# Tuning a minibinder against an Oceanospirillaceae dehydrogenase

The target is a dehydrogenase from Oceanospirillaceae, or possibly one domain of it. The site is mostly helical: a patch around F4, Y56, W83 and L84, a loop containing G86 and G87, and a largely acidic stretch from D95 to R113 comes into view once the sequence is numbered.

Target sequence: MTDFYTYHLNLMKLAYNNLIKQPPFNDPAISADDAEFLEQFEALTKGFEKNETWAYEEGQLILSRLVRAYPHLVHLVARDLFWLFGGDCLHHMADEELERFAELDEARAEAERKGEPFDYLSERTRRFN

The starting binder has 90 residues and meets the site with helices 1 and 4.

Starting sequence: MKEKEKEEIKIDIIFILVRLKAMVKKHGDDKGNYLEILELMEEISENLTEELIEKLEDAMEKFDSKEKKKFFKLAKRYIKRLKKEIKKIQ

Co-folded model of the target and the binder:
């Protein structure tokens, strides 16, 4: 069973690990601006893990910066994270995809209201088939 | 209500607002109501009150798009969740 927070936290860690392997982040002479982006992404992961309010606003800004400054790397970040934080890339997301994410989120909220466990990974997989 | 529980509810509220904003930005290129909705969402982000949520609900009902019926239905469900969450803090 993988809950909502663990599911998204794992996606953030995966995205970070993939990003550091790519230019410009894999360059030994990495610029201060590029290094700052990586530091912000790592800090975001910690803030999300602690359920800190600033993480949700900062996550939107970080993903928007990814889209504008590193468009060649956007495919390395799961669309779930763009839905989670609501970056600029949602403008191009298909209506059907947005509806599926919203329905998944509503199902989670209903299970939480009933005090029932919600296997987020399983439900996400089922609904996106 | 515990301070920690209130903070978790505020996070849920922010989650809902971010998604509503994305939905509106995707489908709201109309001149009139679109800007009002975005301004209300910005105000709500700064000051979480039932009054602002009611204004947002009213503005969304005026947002006319027969071709985007699914998104209006979805947005209304998210506003309903938002109203429930803010009442927990009050």
């Amino acid at each position: 069973m993988t809950d909502f927070y663990t599911y998204h936290l794992n996606l953030m860690k995966l995205a970070y690990n993939n990003l550091i392997k790519q230019p410009p982040f894999n360059d030994p002479a990495i610029s201060a601006d590029d290094a700052e982006f990586l530091e912000q992404f790592e800090a975001l992961t910690k803030g999300f893990e602690k359920n800190e309010t600033w993480a949700y606003e900062e996550g939107q800004l970080i993903l928007s910066r990814l889209v504008r400054a590193y468009p060649h790397l956007v495919h390395l970040v799961a669309r779930d994270l763009f839905w989670l934080f609501g970056g600029d890339c949602l403008h191009h997301m298909a209506d059907e995809e947005l509806e599926r994410f919203a329905e998944l989120d509503e199902a989670r909220a209903e299970a939480e209201r009933k005090g029932e466990p919600f296997d987020y990974l399983s439900e996400r997989t089922r609904r996106f088939n | 209500m515990k301070e920690k529980e209130k903070e978790e509810i505020k996070i849920d509220i922010i989650f809902i607002l971010v998604r509503l904003k994305a939905m509106v930005k995707k489908h709201g290129d109309d001149k009139g109501n679109y800007l009002e909705i975005l301004e209300l969402m910005e105000e709500i982000s700064e000051n979480l009150t039932e009054e602002l949520i009611e204004k947002l609900e009213d503005a969304m009902e005026k947002f006319d798009s027969k071709e985007k019926k699914k998104f209006f239905k979805l947005a209304k469900r998210y506003i309903k969740r938002l109203k429930k969450e803010i009442k927990k803090i009050q």

All structures and binding changes here come from computation, not the lab. Each trial mutates the reference, the best design so far. Names like W83 denote target residues, while binder residues go by position.

## A to G at position 22, K to L at position 70

The alanine, in helix 1, rests on L90, and the lysine, in helix 4, forms a salt bridge with E99. Modeled together, the mutations appear to enhance binding, and both enter the reference.

Glycine only grazes G87 and L90, while leucine lies against D95 and E99. Position 18 gains a backbone hydrogen bond with G87, so losing a methyl group may let helix 1 approach the loop, though neither mutation is tested alone.

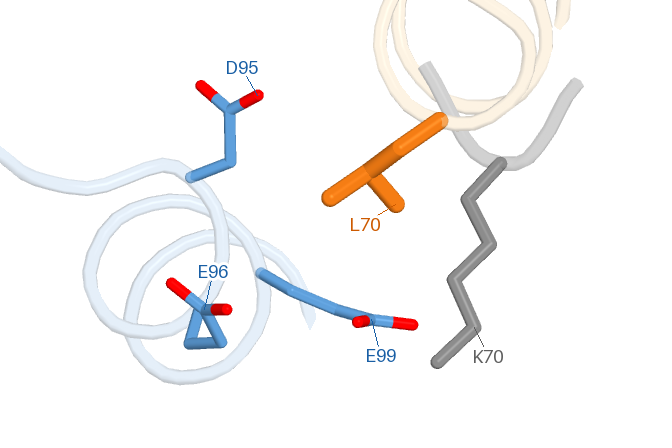
K to L at position 70 near D95, E96 and E99, with the old side chain gray, the new one orange and target residues blue. Throughout, dashed lines are the polar contacts of just the one model drawn; the text follows the consensus of the predictions, so the two can differ.

## L to I at position 70, R to N at position 77

The leucine touches D95 and E99, and the arginine pairs with E106. This binder should bind less avidly than the reference.

Isoleucine keeps only E99, and asparagine hardly reaches E106 or A109. The lost packing, the lost charge pair or both could be responsible.

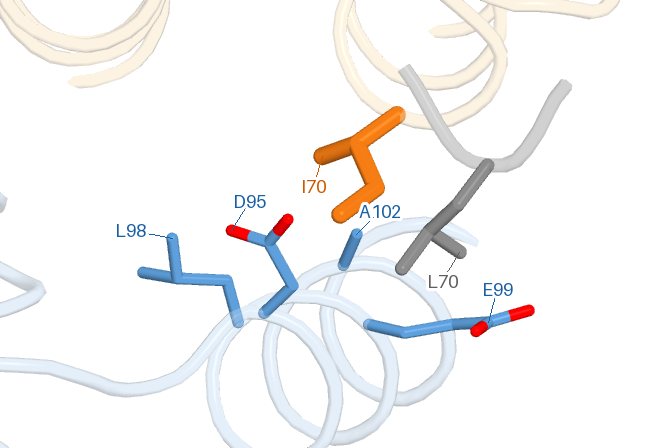
L to I at position 70, with D95, L98, E99 and A102.

## R to N at position 19, R to H at position 81

Arginine 19 lies on W83 and hydrogen bonds to its backbone, while arginine 81 pairs with D105. Predicted binding is greatly diminished by the mutations.

The binder has no reliable placement. Both replacements are shorter and may fall short of their partners.

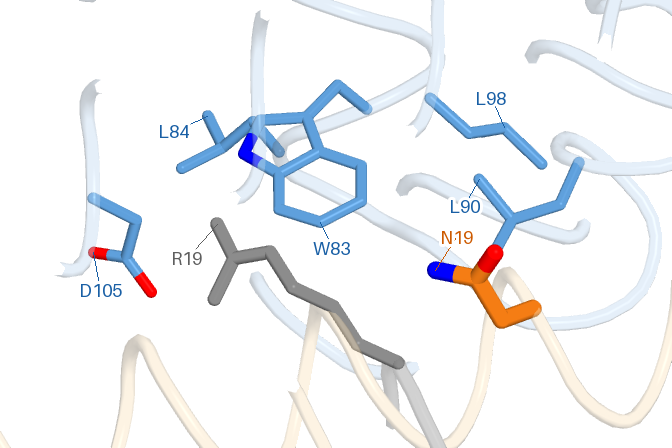
R to N at position 19, overlaid on the earlier pose with W83, L84, L90, L98 and D105.

## I to H at position 11, V to M at position 18, K to N at position 26, H to Y at position 27

The isoleucine touches Y56, and the valine's backbone bonds to G87. The lysine contacts H91, L98 and the M93 backbone and pairs with D95, which the histidine also hydrogen bonds to. In the model, these mutations appear to impair binding.

The docking is uncertain, so blame is hard to assign. One possibility is that asparagine lacks the reach and charge to replace lysine.

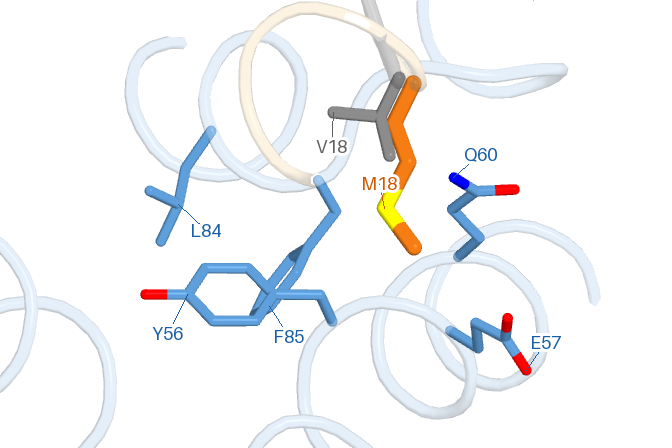
V to M at position 18, with Y56, E57, Q60, L84 and F85.

## R to Q at position 19

The arginine contacts W83 through packing and a backbone hydrogen bond. With glutamine, the binder should bind more avidly, and it becomes the reference.

Glutamine keeps both interactions and adds a hydrogen bond to the L84 backbone. A neutral amide of this length seems well suited to the exposed backbone here.

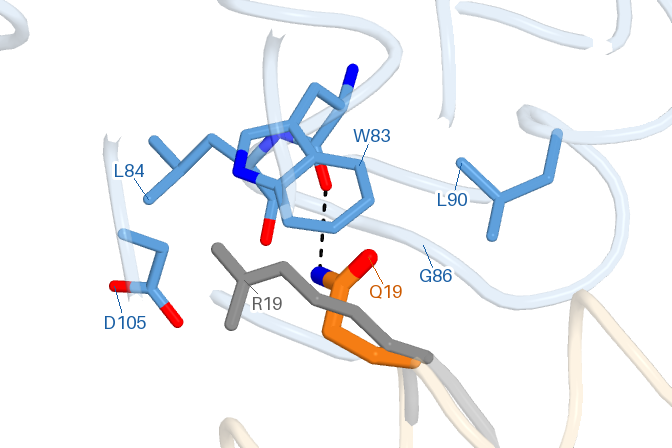
R to Q at position 19, with W83, L84, G86, L90 and D105.

## M to R at position 23, R to D at position 77

The methionine brushes L90, and the arginine forms a salt bridge with E106. Computed binding drops sharply with this pair.

No dependable pose emerges. Aspartate would likely be repelled by E106, although the new arginine at position 23 may contribute too.

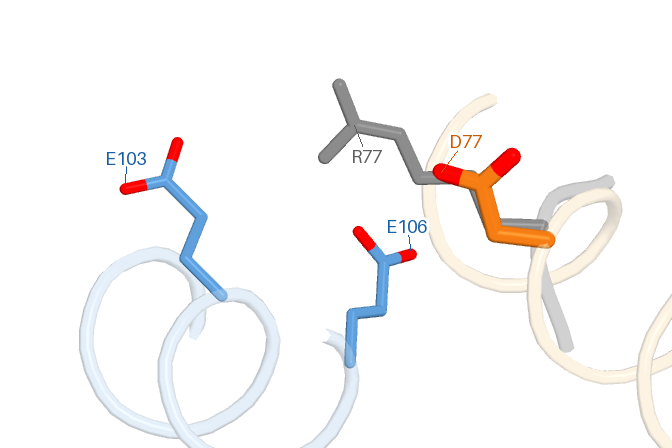
R to D at position 77, overlaid on the earlier pose with E103 and E106.

## F to W at position 15, Q to L at position 19, K to E at position 26, Y to L at position 78

The phenylalanine touches F4, L84 and D105, and the glutamine bonds to the backbone of W83 and L84. The lysine pairs with D95, while the tyrosine lies on W83 and hydrogen bonds to D105. The modeled combination appears to impair binding severely.

The binder's location is unresolved. Leucine side chains cannot hydrogen bond, glutamate would face the like-charged D95, and tryptophan may be too bulky. Any of these could matter.

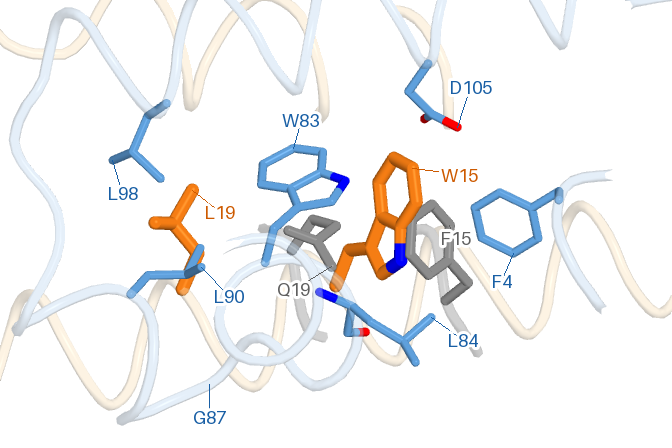
F to W at position 15 and Q to L at position 19, overlaid on the earlier pose with F4, W83, L84, G87, L90, L98 and D105.

## F to L at position 15, V to Y at position 18, Q to E at position 19, L to K at position 74

Positions 15 and 19 touch L84, the valine sits against F85 and G87, and leucine 74 meets A102. This variant should bind far less avidly than the reference.

Its pose is unreliable. Tyrosine might crowd the loop, and glutamate cannot donate hydrogen bonds as glutamine does, but the effects cannot be separated.

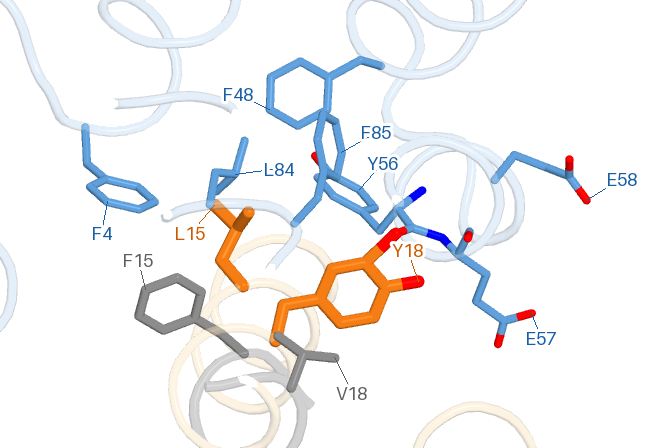
F to L at position 15 and V to Y at position 18, with F4, F48, Y56, E57, E58, L84 and F85.

## K to R at position 73

This helix 4 lysine has no persistent target contact in the reference. Predicted binding is strongly diminished by the swap.

Arginine pairs with E106, and positions 77 and 81 form new salt bridges with D105 and E112. Meanwhile, position 70 leaves E99 and position 15 leaves D105. Helix 4 may have shifted into a poorer fit despite the added charge pairs.

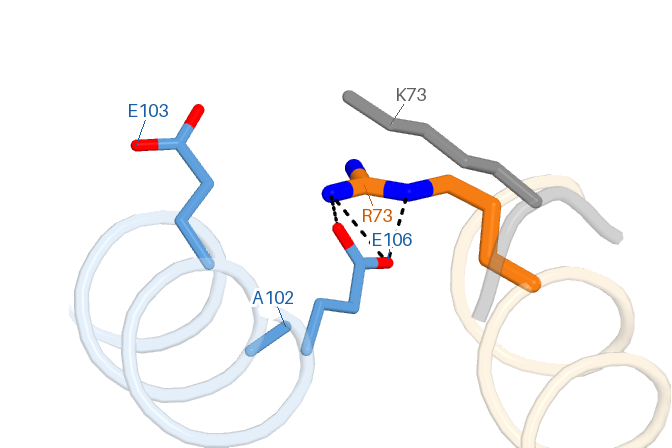
K to R at position 73, with A102, E103 and E106.

## F to I at position 15

The phenylalanine sits against F4, L84 and D105. Isoleucine, as modeled, appears to enhance binding and is carried forward.

It keeps F4 and L84 and trades D105 for Y56, giving it more hydrophobic surroundings. That fit seems to outweigh the loss of position 19's bond to L84 and some helix 4 packing.

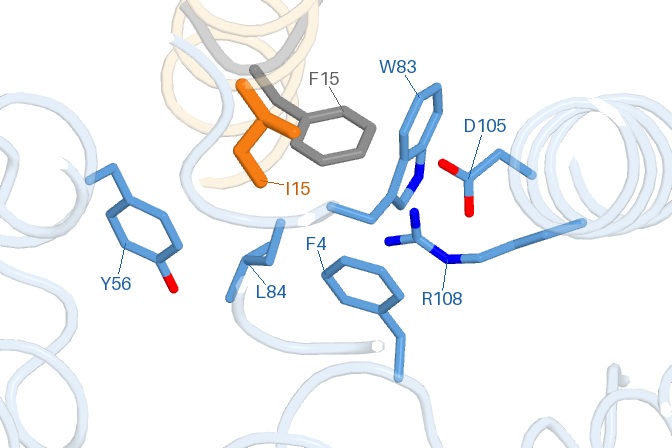
F to I at position 15, with F4, Y56, W83, L84, D105 and R108.

## E to K at position 8, L to I at position 74, E to Q at position 85, K to S at position 88

Only the leucine touches the target, and just lightly, at W83 and A102. The mutated binder should bind more avidly, and all four mutations join the reference.

Lysine 8 forms a salt bridge with E112, and isoleucine settles against E99 and A102. Positions 85 and 88 still make no lasting contact. The new interactions are plausible causes, though neither is isolated.

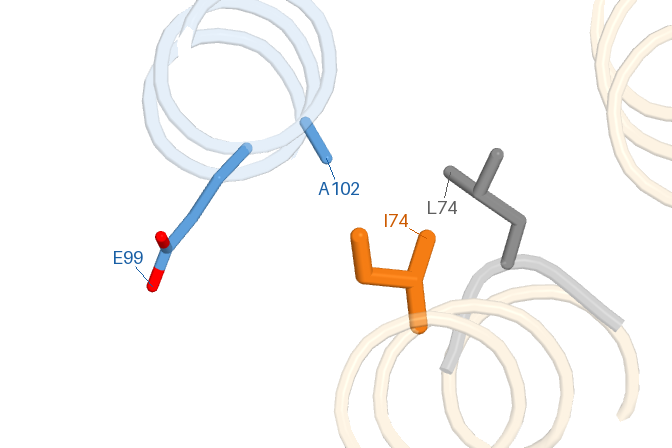
L to I at position 74, with E99 and A102.

## I to L at position 14

This helix 1 isoleucine nestles against T53, Y56 and E57. Computed binding is greatly diminished by leucine.

Leucine touches the same residues, and position 81 even gains a salt bridge with D105. The contacts do not explain the drop, though branching close to the backbone may matter here.

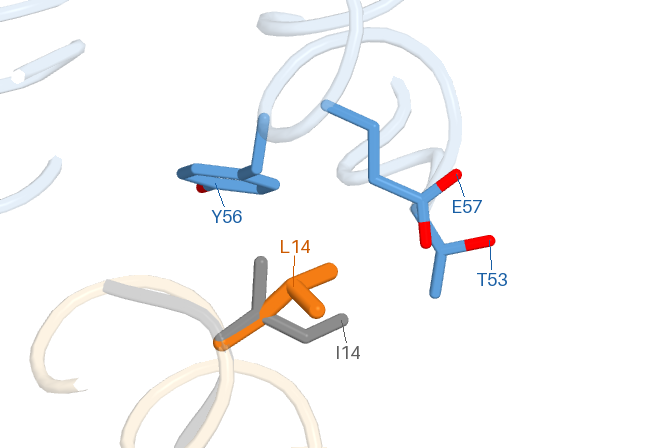
I to L at position 14, with T53, Y56 and E57.

## E to M at position 5

The glutamate, early in helix 1, makes no regular contact with the target. Methionine appears to impair modeled binding severely.

It makes no regular contact either. Position 23 loses W83 and position 81 pairs with D105, suggesting an indirect effect whose cause is unclear.

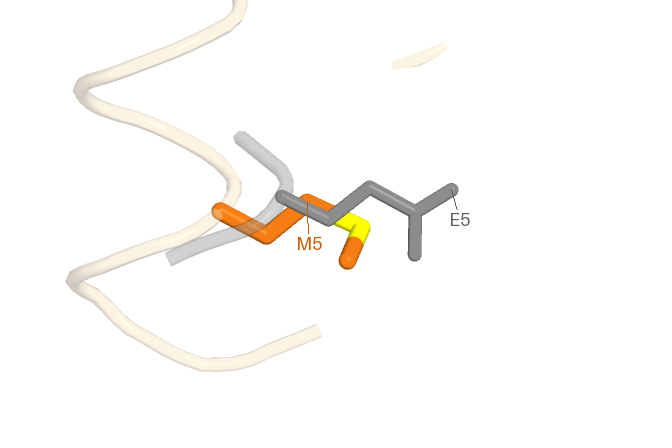
E to M at position 5, with no target residue close enough to draw.

## G to H at position 22, K to Q at position 84

The glycine skims G87 and L90, and the lysine sits near the like-charged R113. This binder should bind less avidly than the reference.

Histidine rests on L90, and glutamine just reaches R113. Position 18 loses F85 and its backbone bond to G87, while position 14 loses Y56. The larger residue may push helix 1 off the loop, although position 84 could also play a part.

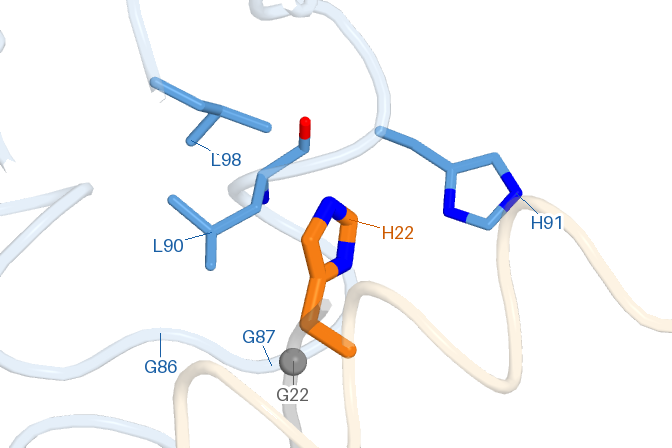
G to H at position 22, with G86, G87, L90, H91 and L98.

## E to K at position 42

This glutamate is in helix 2 and has no sustained target contact. Predicted binding is diminished by the charge reversal.

Lysine also stays out of contact, but position 27 loses its hydrogen bond to D95. The contacts do not show why.

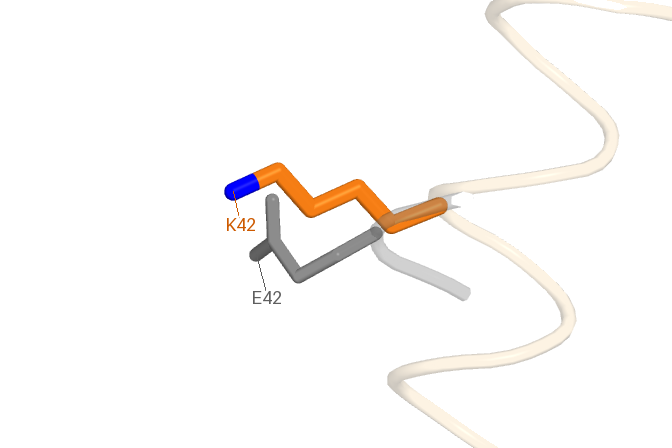
E to K at position 42, with no target residue close enough to draw.

## D to M at position 12, K to Q at position 25, R to I at position 81, K to V at position 84

Positions 12, 81 and 84 sit near like charges at E112, R108 and R113, respectively. The arginine also touches A109, and lysine 25 pairs with D88. Together, the mutations appear to weaken modeled binding drastically.

No trustworthy pose results. Any relief from repulsion may be outweighed by losing the D88 salt bridge or adding exposed hydrophobic side chains.

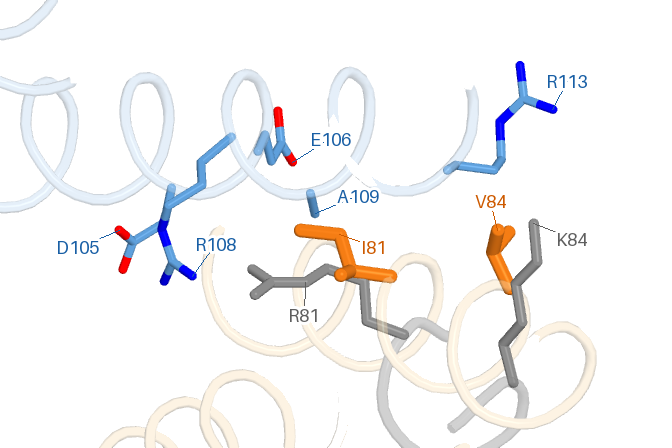
R to I at position 81 and K to V at position 84, with D105, E106, R108, A109 and R113.

## What this target wants

The best design comes from the eleventh trial. It carries K8, I15, Q19, G22, L70, I74, Q85 and S88 on the binder, has a confidently modeled interface, and is predicted to bind far better than the start.

Final sequence: MKEKEKEKIKIDIIIILVQLKGMVKKHGDDKGNYLEILELMEEISENLTEELIEKLEDAMEKFDSKEKKLFFKIAKRYIKRLKKQIKSIQ

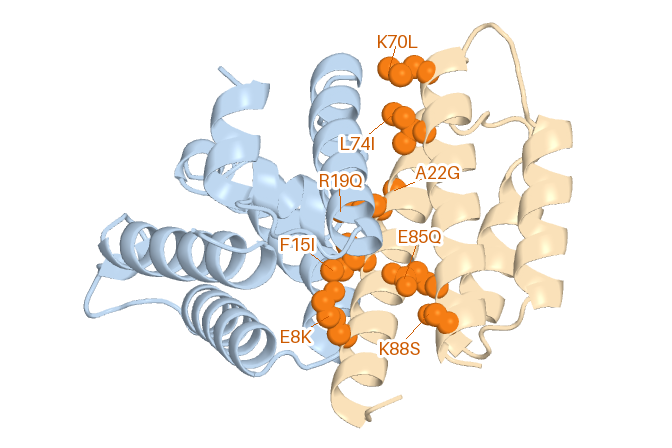
The final complex, with the target pale blue, the binder pale orange and side chains that differ from the start as orange spheres.

On helix 1, the predictions favor compact, branched hydrophobic residues: isoleucine at positions 11, 14 and 15 around Y56, and valine at 18 against F85. They favor glutamine at 19 for the W83 backbone and, with less direct evidence, glycine at 22 beside the loop. Lysines at 8, 25 and 26 meet E112, D88 and D95.

On helix 4, the favored design sets leucine 70 and isoleucine 74 along D95, E99 and A102, and tyrosine 78 against W83 and D105. Many of these preferences rest on grouped mutations, so their individual weight is uncertain.

The predictions argue against leucine at 14 and arginine at 73 and, more tentatively, against bulk at 18 and 22 or acidic residues at 26 and 77. Extra salt bridges do not guarantee a gain, and even positions outside the interface, such as 5 and 42, can be costly to change.